The target was putative enoyl-CoA hydratase 1 from Gordonia insulae.

Target sequence: MRHYGIVRQEKSLVPPLLVAGRARAAGRISAAEGLWAVSGVRVFEDLDDLVSSVGVVLGPTPWRRIDAQAIAGFASAVAPAQRFTRVVGHEYDLVSPDFLLSLIPGFVAQMRRIRGMRSGVNYGVDRVVYPSVVHVGDRVRARSTLAAVDWTGPASVALVASTDVEVCSDDEATTDGCRVALRGNLLSRIYC

Starting minibinder sequence: DDDDEEEEERFQFLYNAAQQILQQAKARGHPELVEAIKEIIEKIKKSGDVRLAIFFIFSFIFS

Structure prediction before any mutation:
Amino acid sequence: MRHYGIVRQEKSLVPPLLVAGRARAAGRISAAEGLWAVSGVRVFEDLDDLVSSVGVVLGPTPWRRIDAQAIAGFASAVAPAQRFTRVVGHEYDLVSPDFLLSLIPGFVAQMRRIRGMRSGVNYGVDRVVYPSVVHVGDRVRARSTLAAVDWTGPASVALVASTDVEVCSDDEATTDGCRVALRGNLLSRIYC
Amino acid sequence: DDDDEEEEERFQFLYNAAQQILQQAKARGHPELVEAIKEIIEKIKKSGDVRLAIFFIFSFIFS
């Protein structure tokens, strides 16, 4: 086994995704189902289903609180020496943009499942911006739109997901103070 | 400053991790995946982009 859990590919550096057992994505289209509308997973039956679903909105995911333990785990996974991100004037509570980006695959797993998928590769980022800062203790969630899905082979596609990560302060029980923490196009390839 | 140095060290670490992922994909005999991984590793090398490297590596937590 190599030094890092990422290299093992069998272990996650983020918590395992909790997958809802629904066969169809009806809850993702309708806001009438409270918990299902927030935490439901859209199931695509195959790559044809995925290609024909351009424009579909996925999520939002459940809110996830960012704690110091998750940041420490990230730092150890991506660097030989651990260090919390700090900014002058807000010493050690600021969450790095790189950490936010690392959360995306876990959010994607909460938004969709593709039947028959053998593997997926995060292939690129395009015009990713960070409009709002995130502090330790804040809550984040993701929402994506399938912006493009194009065949790259008989059993593979290139996928563009226009993605927002929202942030809400830990001490706000409502969504009134929520802002966009990350916005951009996230590029992946899916192999079945 | 410290952030710039840490980012460069992080990039080298991540690039090495990406090469390990390539070797594991070769061992599993997934040729389409191997070619895709080679292509993205070249993009990472050319750009020096830590964010691209992180996003790529985190593909393999769930695949």

All structures and outcomes below were computed, and none was confirmed by experiment.

## Step 1: Arg10Asn + Phe58Val

In the starting binder, Arg10 on helix 1 formed a salt bridge with target Asp98, and Phe58 on helix 3 lay against target Phe74, Val78 and Ser102. Predicted affinity after these substitutions was reduced, so the starting design remained the parent sequence.

The binder shifted, bringing Asn10 to target Ala79 and Ala81, and Val58 to target Ser102 and Pro105. Losing either the salt bridge or the aromatic packing could explain the drop.

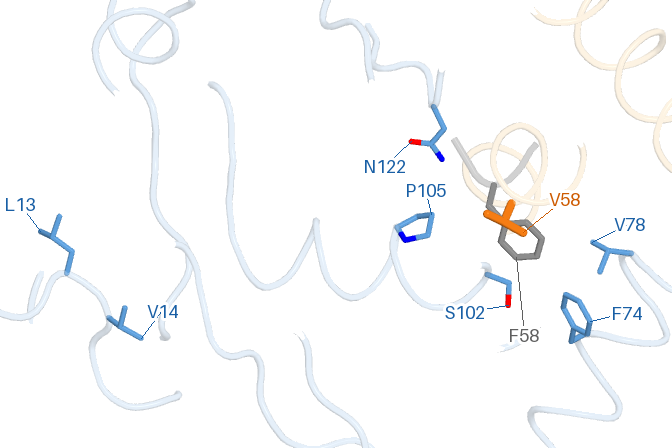
Phe58Val, with the old side chain gray, the new one orange and target residues blue, including Phe74, Val78, Ser102 and Pro105. Only one of the repeated predictions is pictured each time, with dashes for its possible hydrogen bonds; the discussion ignores those that don't recur across predictions.

## Step 2: Phe55Leu + Ser59Leu

On helix 3, Phe55 sat among target Leu101, Ile104, Asn122, Gly124, Val125 and Leu186, while Ser59 touched target Val121 and hydrogen-bonded to Asn122. With both leucines on the binder, predicted binding went far down, and the pair was discarded.

No reliable pose emerged, so contacts could not explain the loss, although leucine may have filled the ring's hydrophobic site poorly.

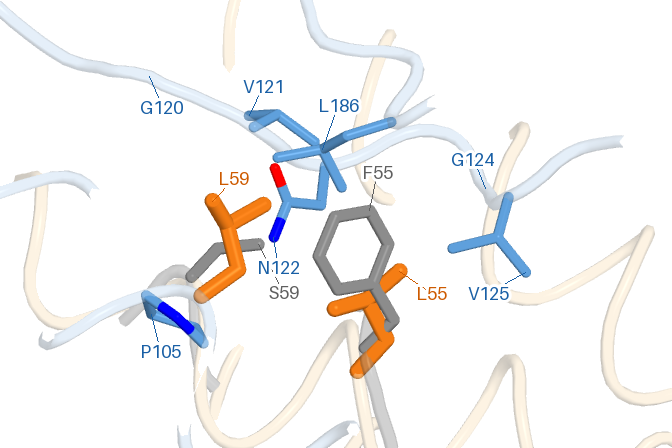
Phe55Leu + Ser59Leu, with target Val121, Asn122, Val125 and Leu186.

## Step 3: Phe55Trp + Phe62Gln

Binder Phe55 was enlarged, and Phe62, which rested on target Pro105 and Gly106, became polar. These substitutions favored binding in the prediction, and the variant became the parent sequence.

Trp55 kept the old ring's contacts, reached target Pro105 and added hydrogen bonds to the target backbone at Gly124 and Leu187. Gln62 had no consistent partner. Tryptophan's broader ring and NH donor probably suited a hydrophobic site edged by backbone, though its effect was not isolated.

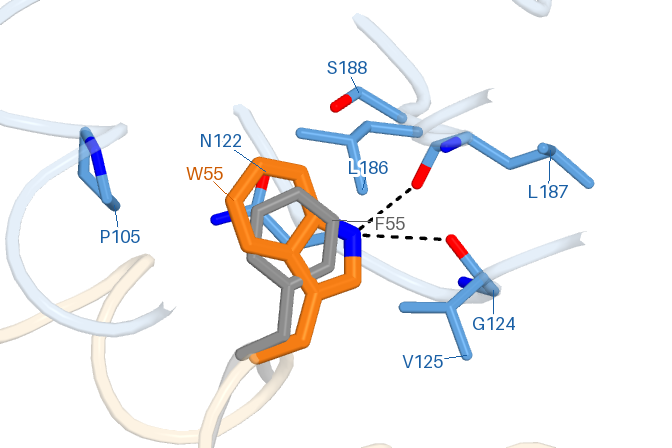
Phe55Trp, with target Pro105, Gly124, Leu186 and Leu187.

## Step 4: Gln12Glu + Ser63Asn

Neither Gln12 on helix 1 nor the binder's terminal Ser63 had a lasting target contact. Relative to the parent sequence, predicted affinity was neither raised nor lowered appreciably, and the pair was not kept.

The pose moved, but both new residues remained unengaged, which probably explains the indifference.

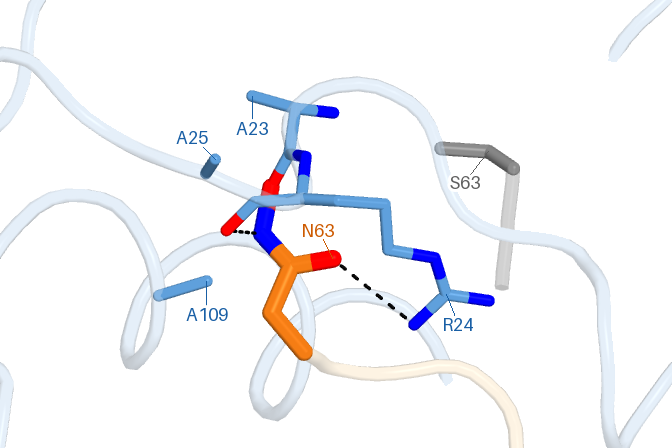
Ser63Asn, with the old binder overlaid on the new pose, and target Ala23, Arg24, Ala25 and Ala109.

## Step 5: Leu14Ile + Phe58Arg + Ser59Val

Binder Leu14 and Phe58 shared target Val78, Phe58 also met target Phe74 and Ser102, and Ser59 hydrogen-bonded to target Asn122. In this variant, the modelled association was far weaker than in the parent sequence, which was retained.

The binder could not be placed with confidence. A charge on a largely hydrophobic patch and two β-branched residues in helices were all plausible liabilities.

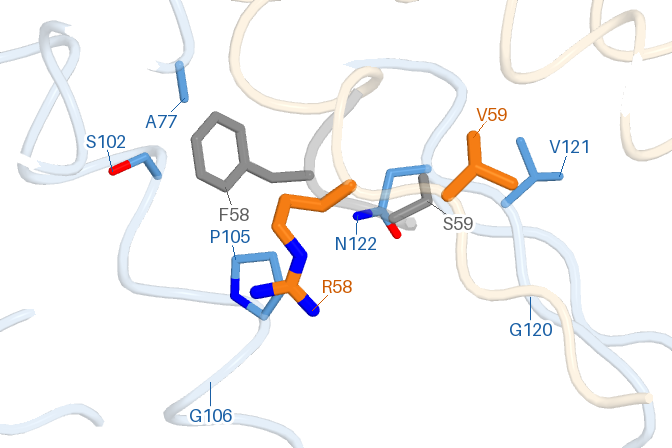
Phe58Arg + Ser59Val, overlaid on the earlier design's pose, with target Ser102, Pro105, Val121 and Asn122.

## Step 6: Lys43Ser + Leu52Lys + Phe56Met

These binder residues lined one target strand: Lys43 hydrogen-bonded to the backbone of its Tyr123, Leu52 covered its Gly124, and Phe56 its Val121. Computed affinity after the substitutions was greatly reduced, and they were dropped.

Ser43 lost contact, while Lys52 and Met56 only grazed target Val125 and Asn122, respectively. Loosening three holds on one strand probably accounted for the large effect.

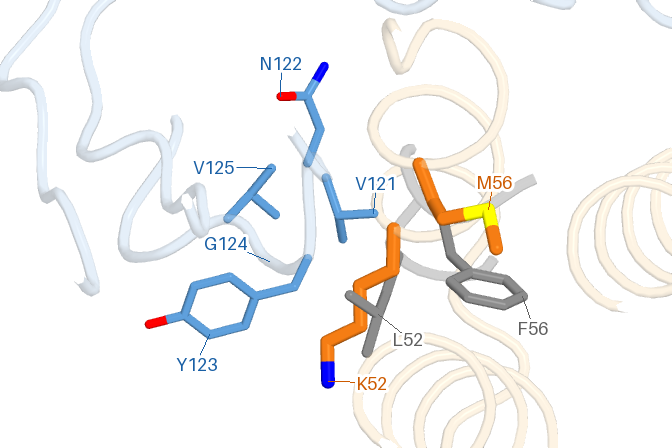
Leu52Lys + Phe56Met, with target residues Val121 through Val125.

## Step 7: Phe13Val + Leu52Met + Phe56Leu

Binder Phe13, on helix 1, leaned on target Val78 and Ala79, while Leu52 and Phe56 covered target Gly124 and Val121. With these substitutions, predicted binding was down against the parent sequence, which stayed.

Val13 kept only target Val78, and Met52 and Leu56 merely brushed the strand. All three remained hydrophobic, suggesting that shape mattered too.

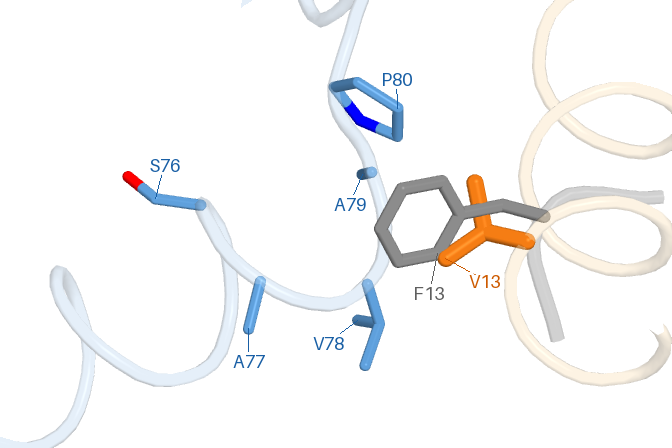
Phe13Val, with target Ala77, Val78, Ala79 and Pro80.

## Step 8: Arg10Trp + Ser59Tyr

Aromatic residues replaced binder Arg10, paired with target Asp98, and Ser59, hydrogen-bonded to target Asn122. Together they had a roughly neutral influence on predicted binding and were not carried forward.

In a shifted pose, Trp10 spread over target Val78, Phe84, Arg86, Val87 and Asp98, and Tyr59 hydrogen-bonded to the backbone of target Gly120. The new contacts may only have offset the lost polar ones.

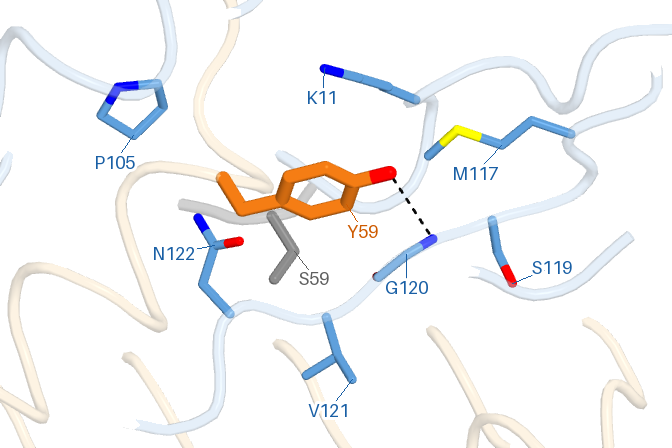
Ser59Tyr, with target Lys11, Gly120 and Asn122.

## Step 9: Glu32Ser + Phe56Tyr

Glu32 on binder helix 2 rested against target Tyr191, and Phe56 against target Val121. Relative to the parent sequence, expected affinity was lowered, so neither substitution was kept.

Ser32 scarcely reached Tyr191, Tyr56 still covered Val121, and binder Ser59 lost a hydrogen bond to target Asn122. Either the shorter side chain or a hydroxyl beside a hydrophobic contact could have been responsible.

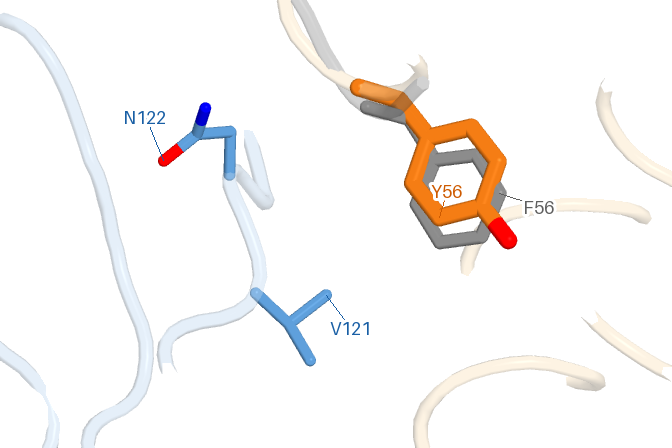
Phe56Tyr, with target Val121 and Asn122.

## Step 10: His30Gln + Ser59Gly

His30, in a binder loop, hydrogen-bonded to target Arg118, as Ser59 did to target Asn122. In this variant, the predicted association was stronger, and it became the parent sequence.

Both new residues made only faint contacts. Elsewhere, binder Leu33 reached target Ser119, Gln62 reached target Pro105, and Ile54 took over target Leu101 from Trp55. Glycine may have let helix 3 settle closer, although neither substitution was tested alone.

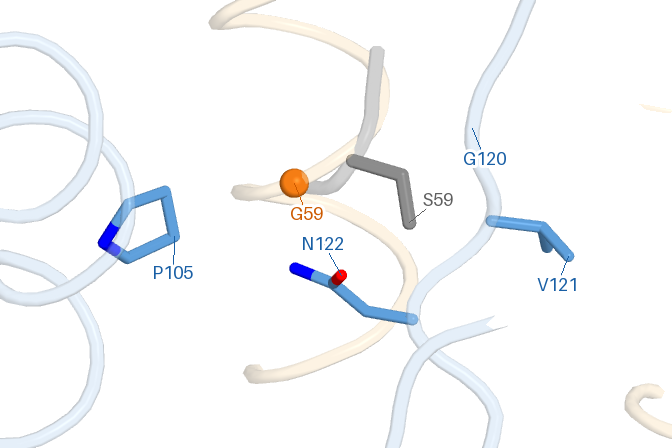
Ser59Gly, with target Pro105, Gly120, Val121 and Asn122.

## Step 11: Arg10Gln + Phe13Ile

Binder Arg10 now only skimmed target Val78 and Val87, while Phe13 lay across target Val78, Ala79 and Pro80. Predicted affinity after the substitutions was essentially unchanged, and the parent sequence stood.

Gln10 settled on target Ala79, perhaps compensating for the marginal contact of Ile13 with target Ala77 and Val78.

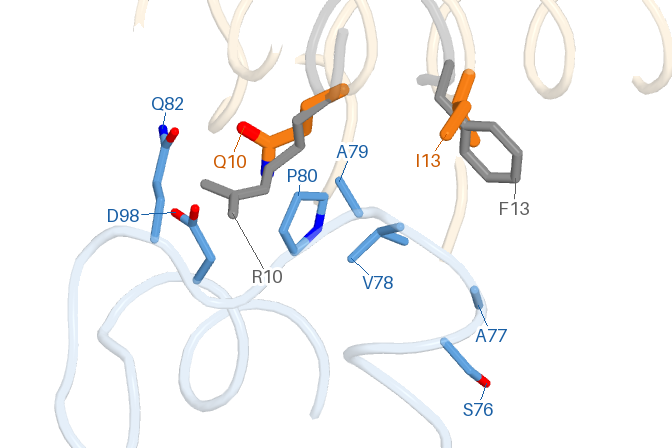
Arg10Gln + Phe13Ile, with target Ala77, Val78, Ala79 and Pro80.

## Step 12: Glu32Asp + Val50Ile

Binder Glu32 lay against target Tyr191, and Val50 just reached target Asp98. With this pair on the binder, computed binding was about flat, and it was not adopted.

Asp32 and Ile50 reproduced those contacts, so these conservative changes probably altered little that mattered.

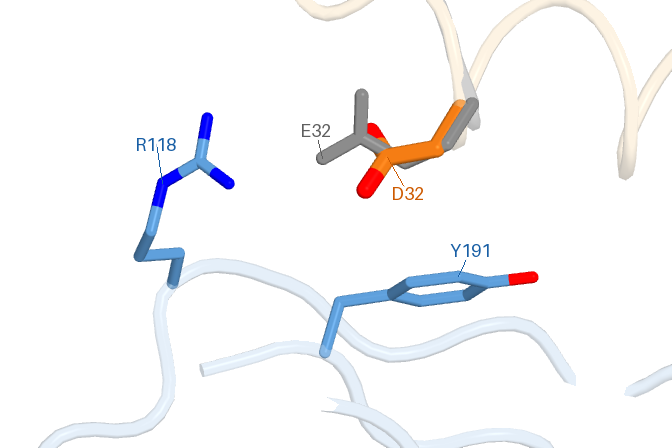
Glu32Asp, with target Arg118 and Tyr191.

## Step 13: Arg10Lys + Ile40Thr + Ile61Leu

Binder Arg10 grazed target Val78 and Val87, Ile40 on helix 2 contacted target Val121 and Tyr123, and Ile61 had no regular partner. The substitutions favored predicted binding, and all three entered the parent sequence.

Lys10 formed a salt bridge with target Asp98, Thr40 kept Tyr123, and Leu61 stayed free. Binder Ala36 and Leu52 gained target Val121 and Tyr123, respectively. These gains may have outweighed binder Glu7 approaching the like-charged Asp98 and Glu39 losing its salt bridge to target Arg189.

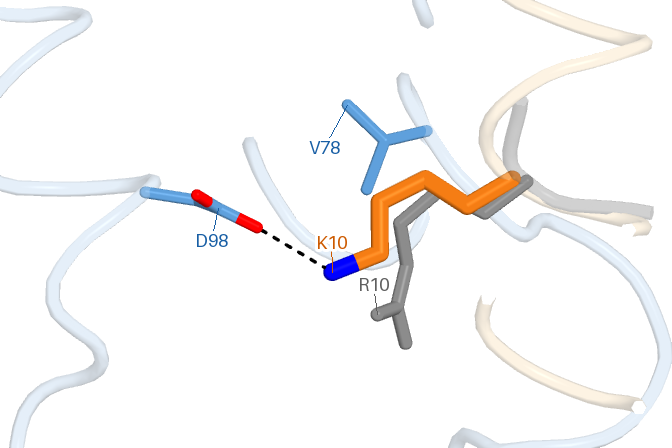
Arg10Lys, with the old binder overlaid on the new pose, and target Val78 and Asp98.

## Step 14: Glu32Asp + Phe56Val + Ser63Asn

Binder Glu32 touched target Tyr191, Phe56 covered target Val121, and Ser63 was unengaged. Relative to the parent sequence, modelled affinity was sharply lowered, and the variant was discarded.

Asp32 gained a salt bridge to target Arg118, and Asn63 brushed target Gly120, but Val56 lost Val121. Since the other two substitutions had appeared in neutral variants, losing the ring was the likeliest cause.

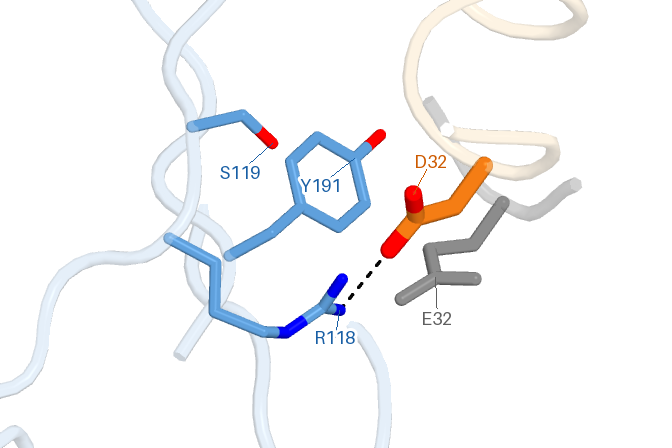
Glu32Asp, with target Arg118, Ser119 and Tyr191.

## Step 15: Glu9Ala + Phe56Val

Binder Phe56, over target Val121, was replaced alongside Glu9, which had no stable target contact. In this variant, the predicted association was weaker than in the parent sequence, which was kept.

Ala9 remained unengaged, and Val56 only grazed target Asn122 and Tyr123, pointing more directly to the missing ring. The contacts did not explain why the loss was smaller than in step 14.

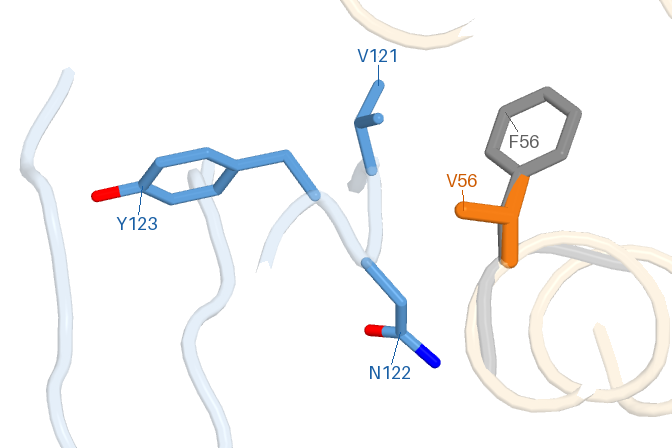
Phe56Val, with target Val121, Asn122 and Tyr123.

## Step 16: Ala36Asp + Ile57Val

Ala36 on binder helix 2 touched target Val121 and Tyr191, while Ile57 had no persistent partner. Expected affinity after the substitutions was about unchanged, and they were left out.

Val57 stayed free, while Asp36 added a salt bridge to target Arg189 and a hydrogen bond to Tyr191. The cost of stripping water from a carboxylate may have cancelled those gains.

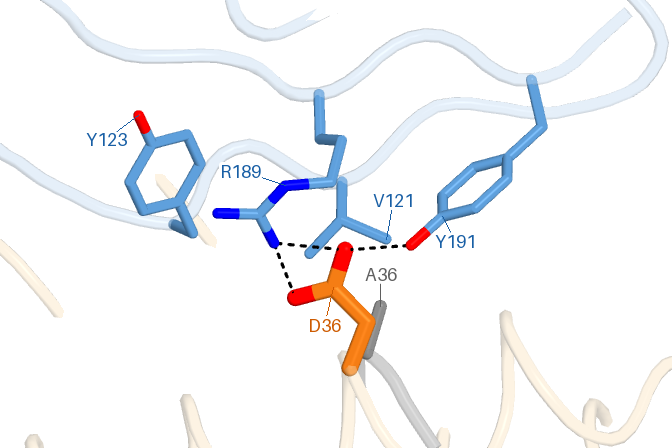
Ala36Asp, with target Val121, Tyr123, Arg189 and Tyr191.

## Step 17: Phe58Tyr + Phe60Asn

Binder Phe58 sat against target Phe74 and Ser102, and Phe60 made no sustained target contact. With these substitutions, predicted binding was down against the parent sequence, which remained.

Tyr58 kept both partners and added target Pro105, and Asn60 was unengaged, but binder Leu14 and Ala36 lost their target contacts. The hydroxyl may have disturbed the fit, or asparagine may have weakened helix 3.

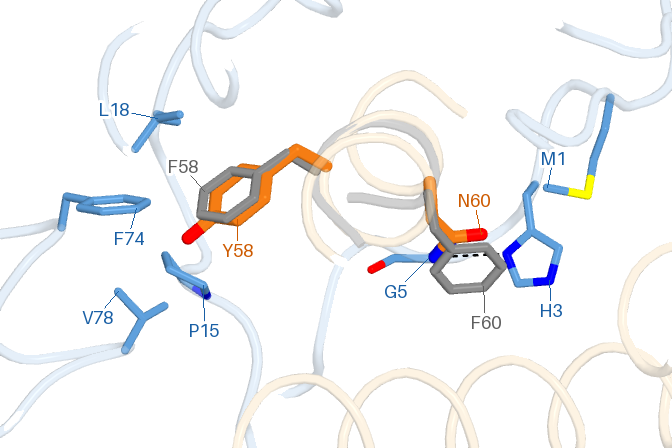
Phe58Tyr + Phe60Asn, with target Pro15, Leu18, Phe74 and Val78.

## What the predictions favored

The best design came from step 13 and was predicted to bind far better than the start, with a confidently modelled interface. It carried Arg10Lys + His30Gln + Ile40Thr + Phe55Trp + Ser59Gly + Ile61Leu + Phe62Gln.

Final sequence: DDDDEEEEEKFQFLYNAAQQILQQAKARGQPELVEAIKETIEKIKKSGDVRLAIWFIFGFLQS

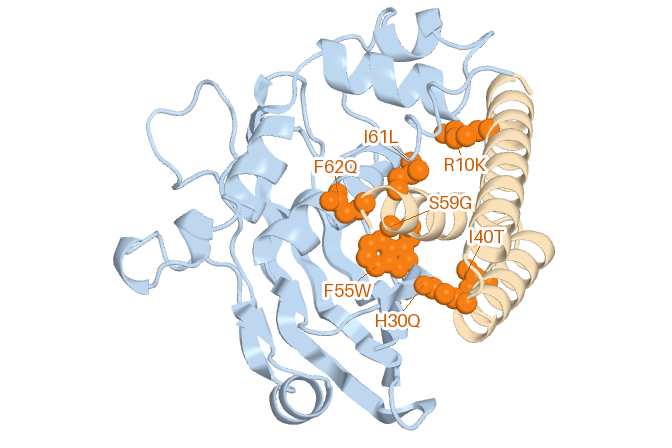
The final complex, with the target pale blue, the binder pale orange and side chains that differ from the start as orange spheres.

Substitutions always came in groups, so single-position preferences are inferences. Binder helix 3 carried the core of the interface. There the predictions favored tryptophan at 55, combining hydrophobic packing with hydrogen bonds to the target backbone, and phenylalanine at both 56 and 58, against target Val121 and Phe74. They also favored keeping Leu52 beside target Tyr123 and Gly124. Glycine at 59 accompanied a gain, although tyrosine was tolerated in a shifted pose.

Around that core, the favored binder placed Lys10 by target Asp98, hydrophobic Phe13 and Leu14 on target Val78, and Lys43 at the backbone of target Tyr123. Extra salt bridges from binder positions 32 and 36 came with no net predicted gain. The predictions disfavored every variant that replaced binder Phe56 or Phe58, even with tyrosine, along with those that replaced Leu52, put leucine at 55, or put leucine or valine at 59.